How does a small antibody domain get a grip on a protein surface that mixes acid with oily and aromatic side chains? That is the problem posed by this YlxP-like protein from Natranaerobiales. The site pairs a helix and a strand: both carry acids, and the strand also offers tyrosine, methionine and phenylalanine. A binder needs positive charge for the acids, suitable surfaces for the rest, and no acid of its own in the wrong place.

The target's sequence is: MEVGILEIDISIGGIRSLKEKRKILKSTITRLKNKFNLSVAEVGYHDKWQRATLGVAAVSTDKRYLDKILQKSIDMLEKEGHFELIDYQMYFW

The binder is a nanobody, numbered here simply by position along its chain, and it starts as: QVQLVESGGGLVQAGGSLRLSCAASGSISSIYRMGWYRQAPGKERELVAAITRDGDTTYADSVKGRFTISRDNAKNTVYLQMNSLKPEDTAVYYCNFLLPSDFSGGIRFRRYWGKGTPVTVSS

Co-folded model of the target and the binder:
Amino acid sequence: MEVGILEIDISIGGIRSLKEKRKILKSTITRLKNKFNLSVAEVGYHDKWQRATLGVAAVSTDKRYLDKILQKSIDMLEKEGHFELIDYQMYFW
Amino acid sequence: QVQLVESGGGLVQAGGSLRLSCAASGSISSIYRMGWYRQAPGKERELVAAITRDGDTTYADSVKGRFTISRDNAKNTVYLQMNSLKPEDTAVYYCNFLLPSDFSGGIRFRRYWGKGTPVTVSS
């Protein structure tokens, strides 16, 4: 059994409130969960409207599959016009 | 220390073509992902195209069918072929490399940016 974990630090532009941040993040999190069958949550910077940390997890017997879906999660996030991805960390257990 | 140098930008008429290149200098072992971003005046920086170590590509919808990203791993170089250029493609184009490094219990990815190469498409 392999567990893939991705922690993603993002900067969020073109917004003016925590309410706007939460709306954009909720939509993005829902799309990641639905598209890739991932566990996704906001795990940091809850009180900052220009920043967020997303936590992503997946389980498989195939480490290459985990790497691919986590990479595709990054690709989806980088395509979002509101986000600049600052840093990433991947863990495999 | 890794430095990224873009080239190939300039002024071009609408409908024309440009080829951007970006080479990394310094001691580099492996590159996980290479990409091109652009920023027009008054706009946020946006992803244009990216290519992974395995050759998978991602394109912004606005450039699909017109732009092609490719890489030369031996030269640590990424290219962006830009065809059928439009005035709305006018921006500063930045290359970006994502390099892995080991991290306690995992892998950290570090993002490096070029200084940018301006592209102007006149009508």
């Amino acid at each position: 059994m392999e567990v893939g974990i991705l922690e993603i630090d993002i900067s969020i532009g073109g917004i003016r409130s925590l309410k706007e941040k939460r709306k954009i993040l909720k939509s993005t999190i829902t799309r990641l969960k639905n598209k890739f069958n991932l566990s996704v949550a906001e795990v940091g910077y809850h009180d900052k409207w220009q920043r967020a940390t997303l936590g992503v997890a997946a389980v498989s017997t195939d480490k290459r599959y985990l790497d691919k879906i986590l990479q595709k999660s990054i690709d989806m996030l980088e395509k979002e016009g509101h986000f600049e991805l600052i840093d990433y960390q991947m863990y495999f257990w | 220390q890794v430095q990224l140098v873009e080239s190939g930008g300039g002024l071009v008429q609408a409908g024309g073509s440009l080829r951007l290149s970006c080479a990394a200098s310094g001691s580099i072992s492996s590159i996980y992902r290479m990409g091109w971003y652009r920023q027009a005046p008054g706009k946020e920086r946006e992803l244009v195209a990216a290519i992974t170590r395995d050759g998978d590509t991602t394109y912004a919808d606005s450039v699909k069918g017109r732009f092609t990203i490719s890489r030369d791993n031996a030269k640590n170089t990424v290219y962006l072929q830009m065809n059928s250029l439009k005035p709305e493609d006018t921006a500063v184009y930045y290359c970006n490399f994502l390099l892995p490094s080991d991290f306690s219990g995992g892998i950290r990815f570090r993002r490096y940016w070029g200084k940018g190469t301006p592209v102007t498409v006149s009508s």

Every structure and binding effect described here is computed, not measured, and any of them could be mistaken. The starting nanobody has no pose that the model trusts, so its contacts are unknown.

I hope you don't mind my asking, but does p.Arg111Tyr, in the third binding loop (CDR3), reduce how well the binder holds onto the target?

Yes, the hold is predicted to be reduced, and the starting nanobody remains the running best. The substitution trades a positive charge for an aromatic ring. Neither version is placed reliably, so contacts cannot explain the result.

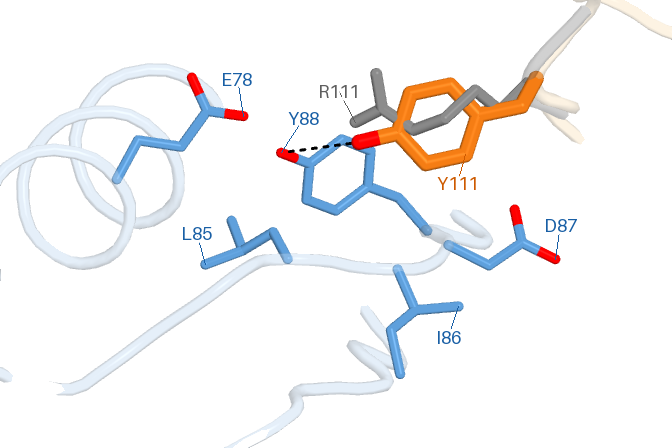
Close-up of p.Arg111Tyr, with the old side chain gray, the new one orange, and the target's Glu78, Leu85, Ile86, Asp87 and Tyr88 blue. These views use one predicted model apiece and draw its polar contacts as dashes; the text goes by what most predictions agree on, which may be fewer bonds.

Evaluate how p.Leu98Val, p.Ser104Pro and p.Arg111Tyr, all in CDR3, affect this binder together, compared with the running best.

The trio probably outperforms it by a wide margin and is carried forward. A trusted pose now appears. In it, the binder's Tyr111 hydrogen-bonds to the target's Glu78, packs against Glu78, Leu85, Ile86, Asp87 and Tyr88, and pairs backbone to backbone with Ile86. Val98 and Pro104 make no steady contact. Since p.Arg111Tyr alone was predicted to be worse, the gain seems to depend on the combination, though the contacts don't show how.

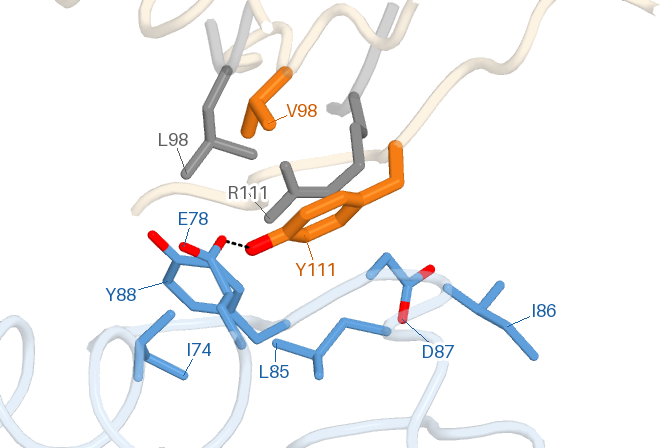
Close-up of p.Arg111Tyr and p.Leu98Val, with the target's Ile74, Glu78, Leu85, Ile86, Asp87 and Tyr88.

What do p.Phe103Tyr, p.Gly105Asp and p.Arg108Glu, again in CDR3, do to binding?

They are predicted to weaken it greatly, so the running best stands. There, Phe103 packs on the target's Gln89 and Tyr91, Gly105 lightly touches Tyr91 and Phe92, and Arg108 forms a salt bridge with Asp87 while lying against Gln89. The variant has no reliable pose. One likely contributor is charge: Glu108 would put an acid where a base had faced Asp87.

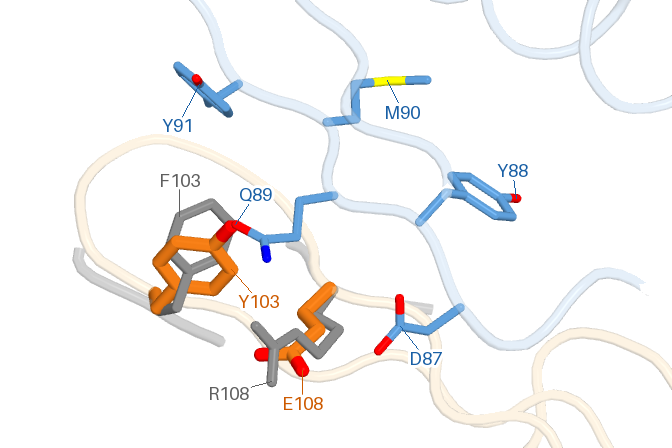
Close-up of p.Arg108Glu and p.Phe103Tyr, laid onto the earlier design's pose, with the target's Asp87, Tyr88, Gln89, Met90 and Tyr91.

Following p.Arg33Trp in the first binding loop (CDR1) and p.Phe109Gln in CDR3, how does the binder compare with the running best in its binding to the target?

It is predicted to bind far worse, and the pair is dropped. Arg33 had formed a salt bridge with the target's Glu78; Phe109 had packed on Tyr88 and paired with its backbone. No dependable pose replaces these. Tryptophan lacks the charge to answer Glu78, and glutamine is less oily than phenylalanine; either change could contribute.

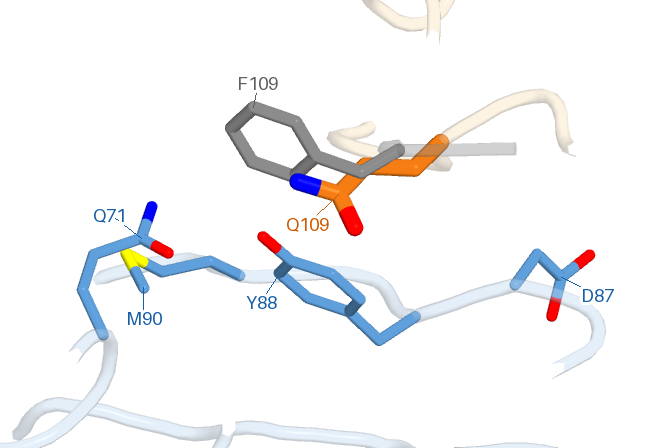
Close-up of p.Phe109Gln, laid onto the earlier design's pose, with the target's Gln71, Asp87, Tyr88 and Met90.

Rate p.Gly105Asp with p.Ile107Pro as a modification to the binder's binding.

Harmful, most likely, and strongly so; the running best is unchanged. Ile107 had held the target's Met90 through a backbone-to-backbone hydrogen bond, while Gly105 only brushed Tyr91 and Phe92. The new pose is uncertain. Proline is poorly suited to backbone hydrogen bonding, which may matter here, but the added aspartate could be responsible too.

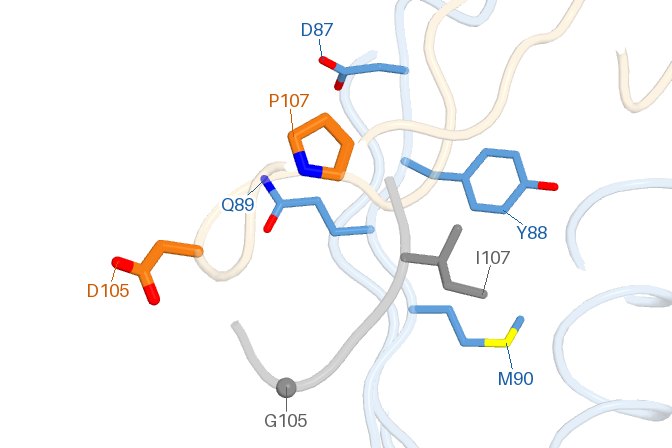
Close-up of p.Ile107Pro and p.Gly105Asp, laid onto the earlier design's pose, with the target's Asp87, Tyr88, Gln89 and Met90.

Would p.Tyr111Glu likely compromise the hold of the binder on the target?

Yes, likely compromising it severely, so Tyr111 stays. This design isolates one position. The tyrosine had bonded to Glu78 and packed along the stretch from Leu85 to Tyr88; the glutamate cannot be placed with confidence. An acid close to the target's Glu78 and Asp87 would probably be repelled.

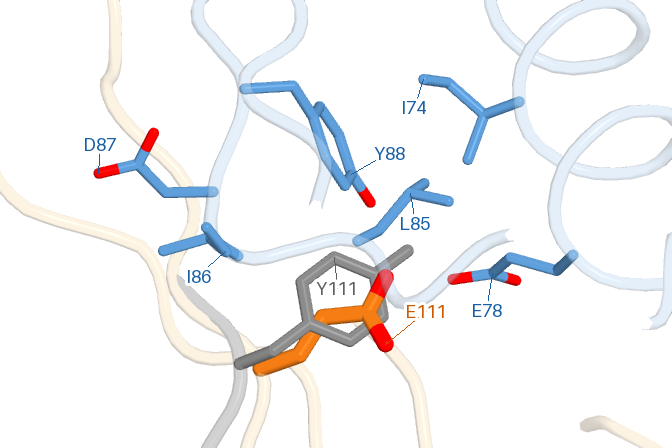
Close-up of p.Tyr111Glu, with the target's Ile74, Glu78, Leu85, Ile86, Asp87 and Tyr88.

I hope you don't mind my asking, but do p.Gly106Glu and p.Ile107Tyr, neighbors in CDR3, reduce how well the binder holds onto the target?

Yes, the predicted hold is much reduced, and neither is kept. Gly106 had made slight contact with the target's Met90 and Tyr91, and Ile107 had bonded to Met90 backbone to backbone. With both replaced, no pose is trustworthy. Perhaps the added bulk and charge fit badly beside those residues, but the two changes cannot be separated.

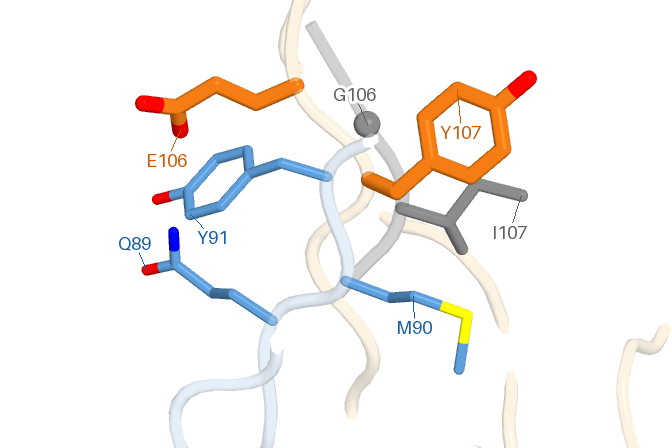
Close-up of p.Ile107Tyr and p.Gly106Glu, with the target's Gln89, Met90 and Tyr91.

Evaluate how p.Phe103Asn and p.Tyr111Trp affect this binder compared with the running best.

The pair probably underperforms it by a wide margin and is set aside. Phe103 had packed on the target's Gln89 and Tyr91, and Tyr111 had combined its bond to Glu78 with broad packing. The model settles on no clear pose. Asparagine is small and polar, a weak substitute for phenylalanine's oily surface, though the tryptophan may also be at fault.

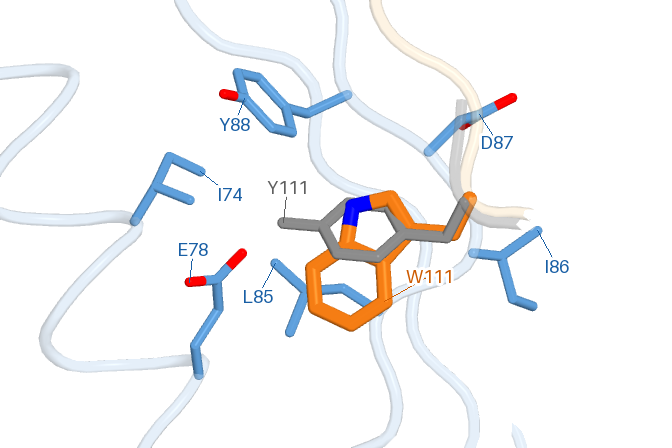
Close-up of p.Tyr111Trp, laid onto the earlier design's pose, with the target's Ile74, Glu78, Leu85, Ile86, Asp87 and Tyr88.

What do p.Arg33Asn, p.Phe103Tyr and p.Phe109Trp do to binding?

They are expected to weaken it greatly, and the running best holds its place. The old side chains supplied a salt bridge to the target's Glu78 (Arg33), packing on Gln89 and Tyr91 (Phe103), and packing plus a backbone bond at Tyr88 (Phe109). The new contacts are unresolved. Asparagine's lack of charge is one plausible cause among three changes.

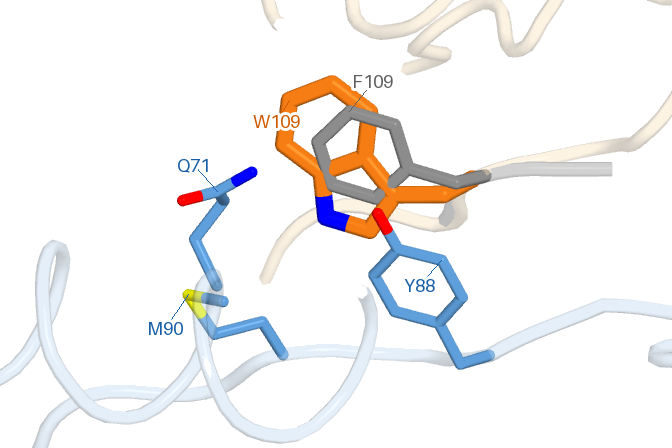
Close-up of p.Phe109Trp, with the target's Gln71, Tyr88 and Met90.

Following p.Gly106Phe and p.Phe109Leu, how does the binder compare with the running best in its binding to the target?

It is predicted to bind far worse, so both are discarded. Gly106 had sat lightly by the target's Met90 and Tyr91, and Phe109 had packed on Tyr88. No convincing pose emerges. Leucine is oily but not aromatic, and phenylalanine is far bulkier than glycine; either could be the trouble.

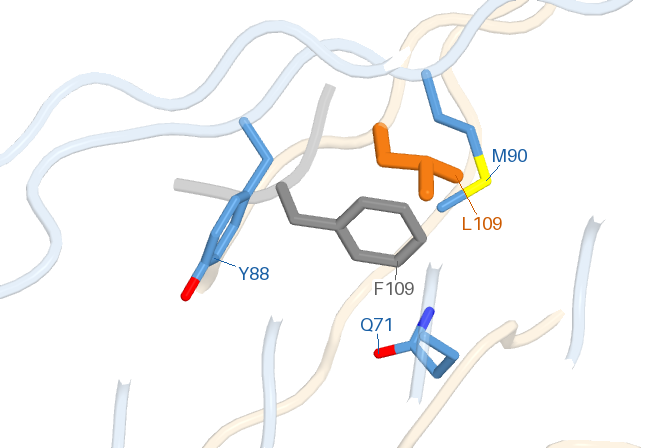
Close-up of p.Phe109Leu, with the target's Gln71, Tyr88 and Met90.

Rate p.Arg110Gly with p.Tyr111Trp as a modification to the binder's binding.

Harmful, most likely, by a large margin; the running best is retained. Arg110 had packed on the target's Asp87, beside Tyr111 with its bond to Glu78. The replacements have no reliable placement. Glycine removes a positive side chain next to an acid, a possible reason, but tryptophan's share is unknown.

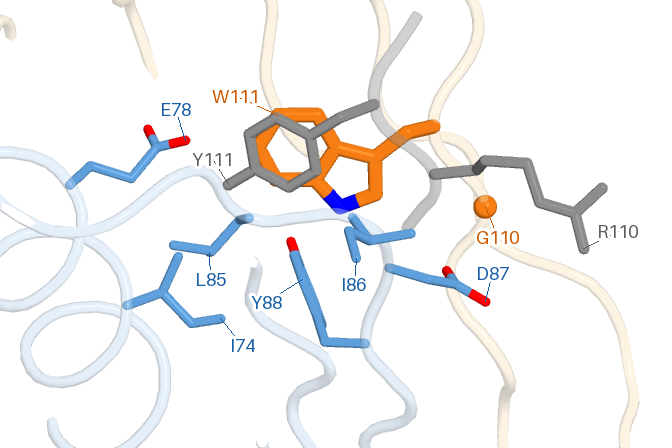
Close-up of p.Tyr111Trp and p.Arg110Gly, with the target's Ile74, Glu78, Leu85, Ile86, Asp87 and Tyr88.

Would p.Tyr111Asp likely compromise the hold of the binder on the target?

Yes, likely compromising it badly, and tyrosine is kept. This is another single change, and again the model loses its confident pose. Aspartate is a smaller acid than glutamate, but it probably meets the same repulsion near the target's Glu78 and Asp87, without tyrosine's ring for packing.

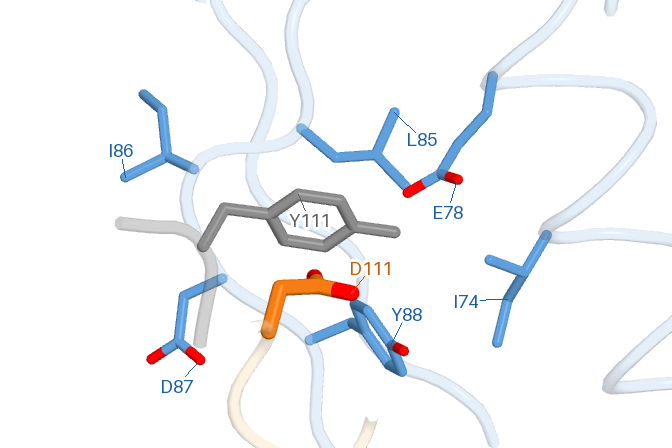
Close-up of p.Tyr111Asp, with the target's Ile74, Glu78, Leu85, Ile86, Asp87 and Tyr88.

I hope you don't mind my asking, but do p.Arg33Asn, p.Phe109Val and p.Tyr111Val reduce how well the binder holds onto the target?

Yes, the hold is predicted to be greatly reduced, and none is adopted. The changes replace the charge that met the target's Glu78, the ring packed on Tyr88, and the tyrosine spanning Glu78 to Tyr88. No pose can be trusted afterward. Losing a charge and two aromatic rings together is a likely explanation, without showing which loss matters most.

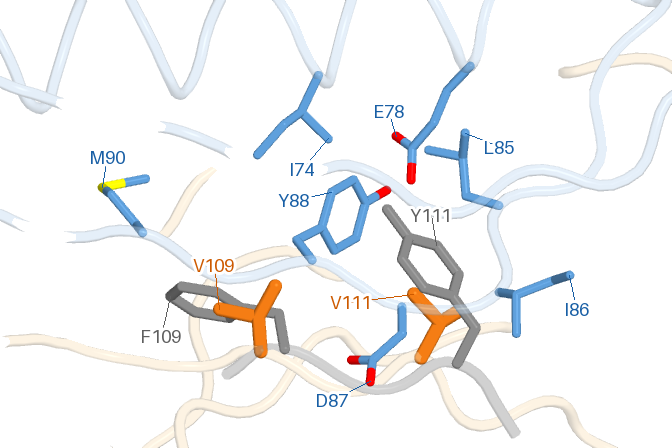
Close-up of p.Tyr111Val and p.Phe109Val, with the target's Ile74, Glu78, Leu85, Ile86, Asp87, Tyr88 and Met90.

Evaluate how p.Arg33Lys, in CDR1, affects this binder compared with the running best.

It probably outperforms it by a wide margin and becomes the new running best. Arginine had a salt bridge with the target's Glu78 alone; lysine is modeled bridging both Asp75 and Glu78. The positive charge is preserved and now answers two acids, which plausibly explains the gain. As a lone substitution, it earns the credit itself.

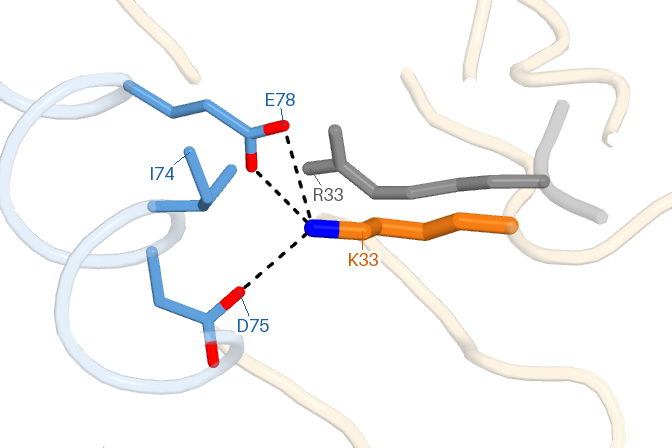
Close-up of p.Arg33Lys, with the target's Ile74, Asp75 and Glu78.

What do p.Tyr32Phe in CDR1 and p.Tyr111Val in CDR3 do to binding?

They are predicted to weaken it greatly, so the running best is unaltered. Phe32 still packs on the target's Gln71, as Tyr32 did. Val111 keeps its backbone pairing with Ile86 and packing on Leu85 and Ile86, but loses the bond to Glu78 and contact with Glu78, Asp87 and Tyr88. Elsewhere, Val98 gains packing on Tyr88 and Trp113 on Glu84. Valine's smaller, nonpolar side chain probably accounts for much of the loss.

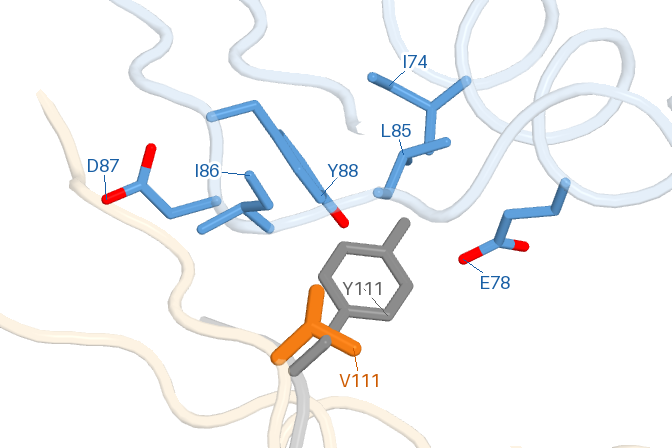
Close-up of p.Tyr111Val, with the target's Ile74, Glu78, Leu85, Ile86, Asp87 and Tyr88.

Following p.Phe103Ile and p.Phe109Tyr, how does the binder compare with the running best in its binding to the target?

It is predicted to bind better, a plain gain, and both are carried forward. Ile103 keeps the packing on the target's Gln89 and Tyr91. Tyr109 keeps its packing and backbone bond at Tyr88 and adds a hydrogen bond to Gln71. That extra polar contact may explain the improvement, though the two changes were not tested apart.

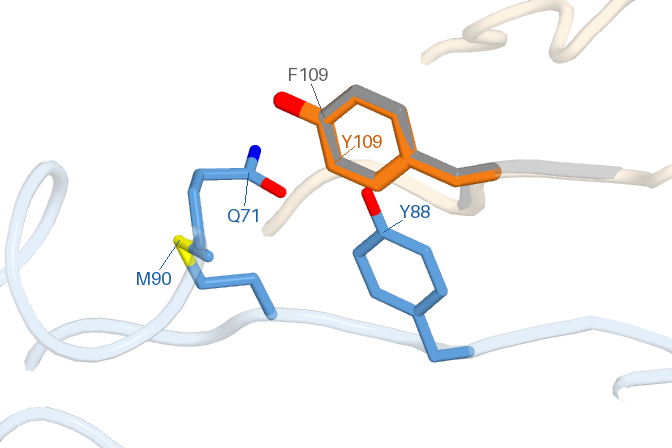
Close-up of p.Phe109Tyr, with the target's Gln71, Tyr88 and Met90.

Rate p.Val98Phe, p.Ile107Tyr and p.Tyr109Thr, all in CDR3, as a modification to the binder's binding.

Harmful, most likely, and heavily so; the running best survives. There are local gains: Phe98 packs on the target's Ile86 and Tyr88, and Tyr107 bonds to Asp67 while keeping its backbone bond to Met90. Thr109 still contacts Tyr88 but loses Gln71. The pose also shifts, costing Lys33 both salt bridges and Tyr32 its packing on Gln71. Those lost charge pairs plausibly outweigh the gains.

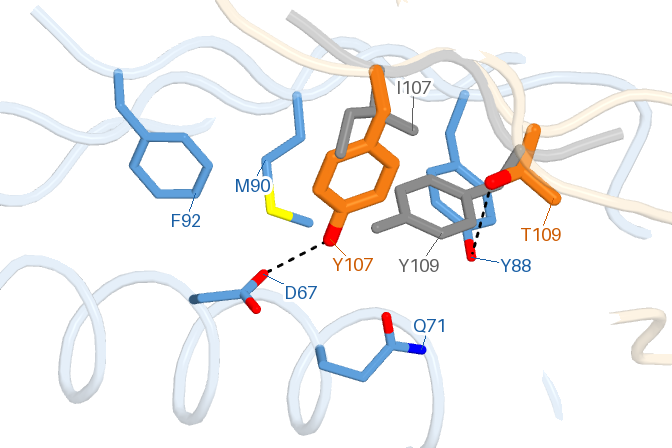
Close-up of p.Tyr109Thr and p.Ile107Tyr, with the target's Asp67, Gln71, Tyr88, Met90 and Phe92.

Would p.Tyr111Gln likely compromise the hold of the binder on the target?

Yes, likely compromising it severely, and the substitution is rejected. Gln111 keeps a hydrogen bond to the target's Glu78 but loses the packing and the backbone pairing with Ile86. Contacts also vanish elsewhere: Glu44 with His82, Arg45 with Glu84, and Tyr109 with Gln71. Glutamine has no aromatic ring, so the polar bond alone is probably not enough.

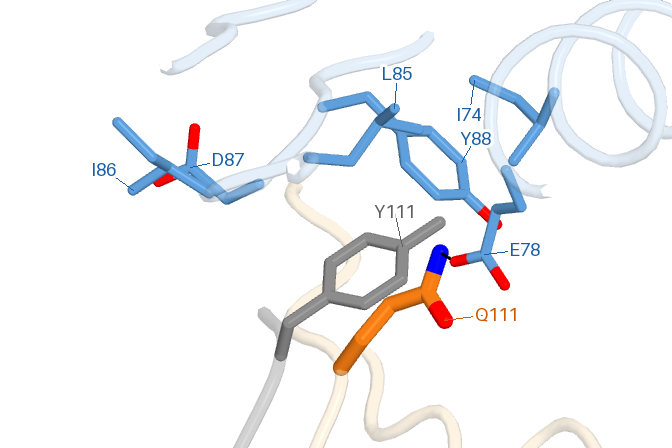
Close-up of p.Tyr111Gln, with the target's Ile74, Glu78, Leu85, Ile86, Asp87 and Tyr88.

I hope you don't mind my asking, but do p.Arg110Ser and p.Tyr111His reduce how well the binder holds onto the target?

Yes, the predicted hold is far weaker, and neither is kept. His111 retains the bond to the target's Glu78 and the backbone pairing with Ile86, but packs only on Glu78 and Leu85. Ser110 makes slight contact with Ile86 and Asp87, while Arg108 gains packing on Asp87. The smaller side chains probably cover less of the strand, though their effects are not separable.

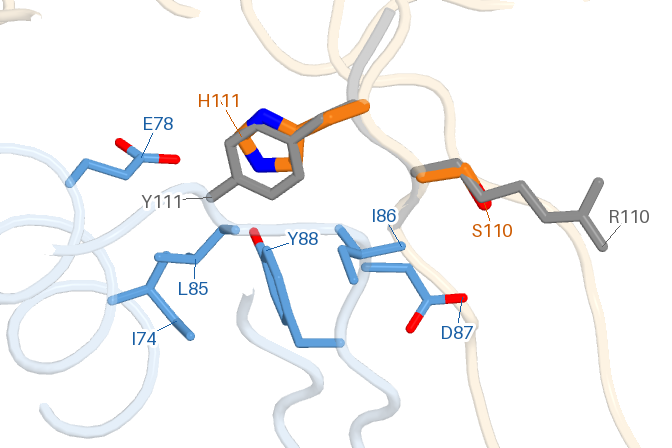
Close-up of p.Tyr111His and p.Arg110Ser, with the target's Ile74, Glu78, Leu85, Ile86, Asp87 and Tyr88.

Which design leads after all this? It is the one carrying p.Arg33Lys, p.Leu98Val, p.Phe103Ile, p.Ser104Pro, p.Phe109Tyr and p.Arg111Tyr, predicted to bind far better than the start: QVQLVESGGGLVQAGGSLRLSCAASGSISSIYKMGWYRQAPGKERELVAAITRDGDTTYADSVKGRFTISRDNAKNTVYLQMNSLKPEDTAVYYCNFVLPSDIPGGIRYRYYWGKGTPVTVSS

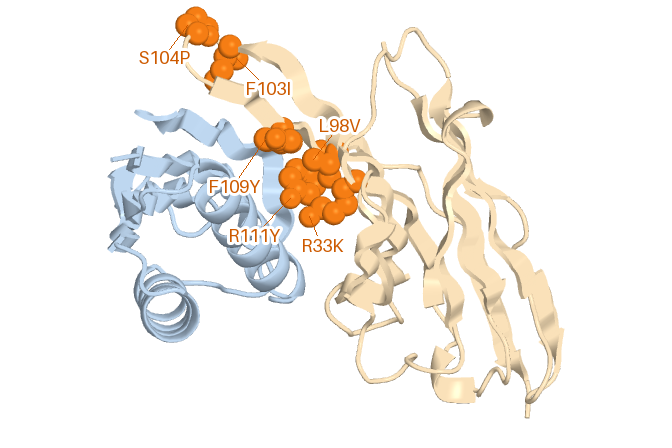
The whole final complex, with the target pale blue, the binder pale orange, and the side chains that differ from the start shown as orange spheres.

So what does this target want from a binder? The predictions favor tyrosine at position 111, where a ring and a polar group serve the strand and Glu78 together. Glutamate, aspartate and glutamine each fail there alone; tryptophan, valine and histidine fail only in company, so their verdicts are less certain. Position 33 favors a positive charge, with lysine ahead of arginine because it is modeled reaching both Asp75 and Glu78.

Position 109 appears to suit tyrosine, which packs on Tyr88 and reaches Gln71, and position 103 accepts oily isoleucine against Gln89 and Tyr91. Those two arrived together, so their shares remain open. Arg108 and Arg110 lie by Asp87, where positive charge makes sense; replacements did poorly, but always alongside other changes. Ile107 contributes a backbone bond to Met90, and proline there looks risky. In the framework, Arg45 pairs with Glu84, Glu44 bonds to His82, and Leu47 packs on Glu78, all untested by substitution.

What should be avoided? Above all, acids at position 111, and probably the loss of positive charge at 33. Bulk or acid at Gly105 and Gly106 also merits caution, though neither glycine was tested alone.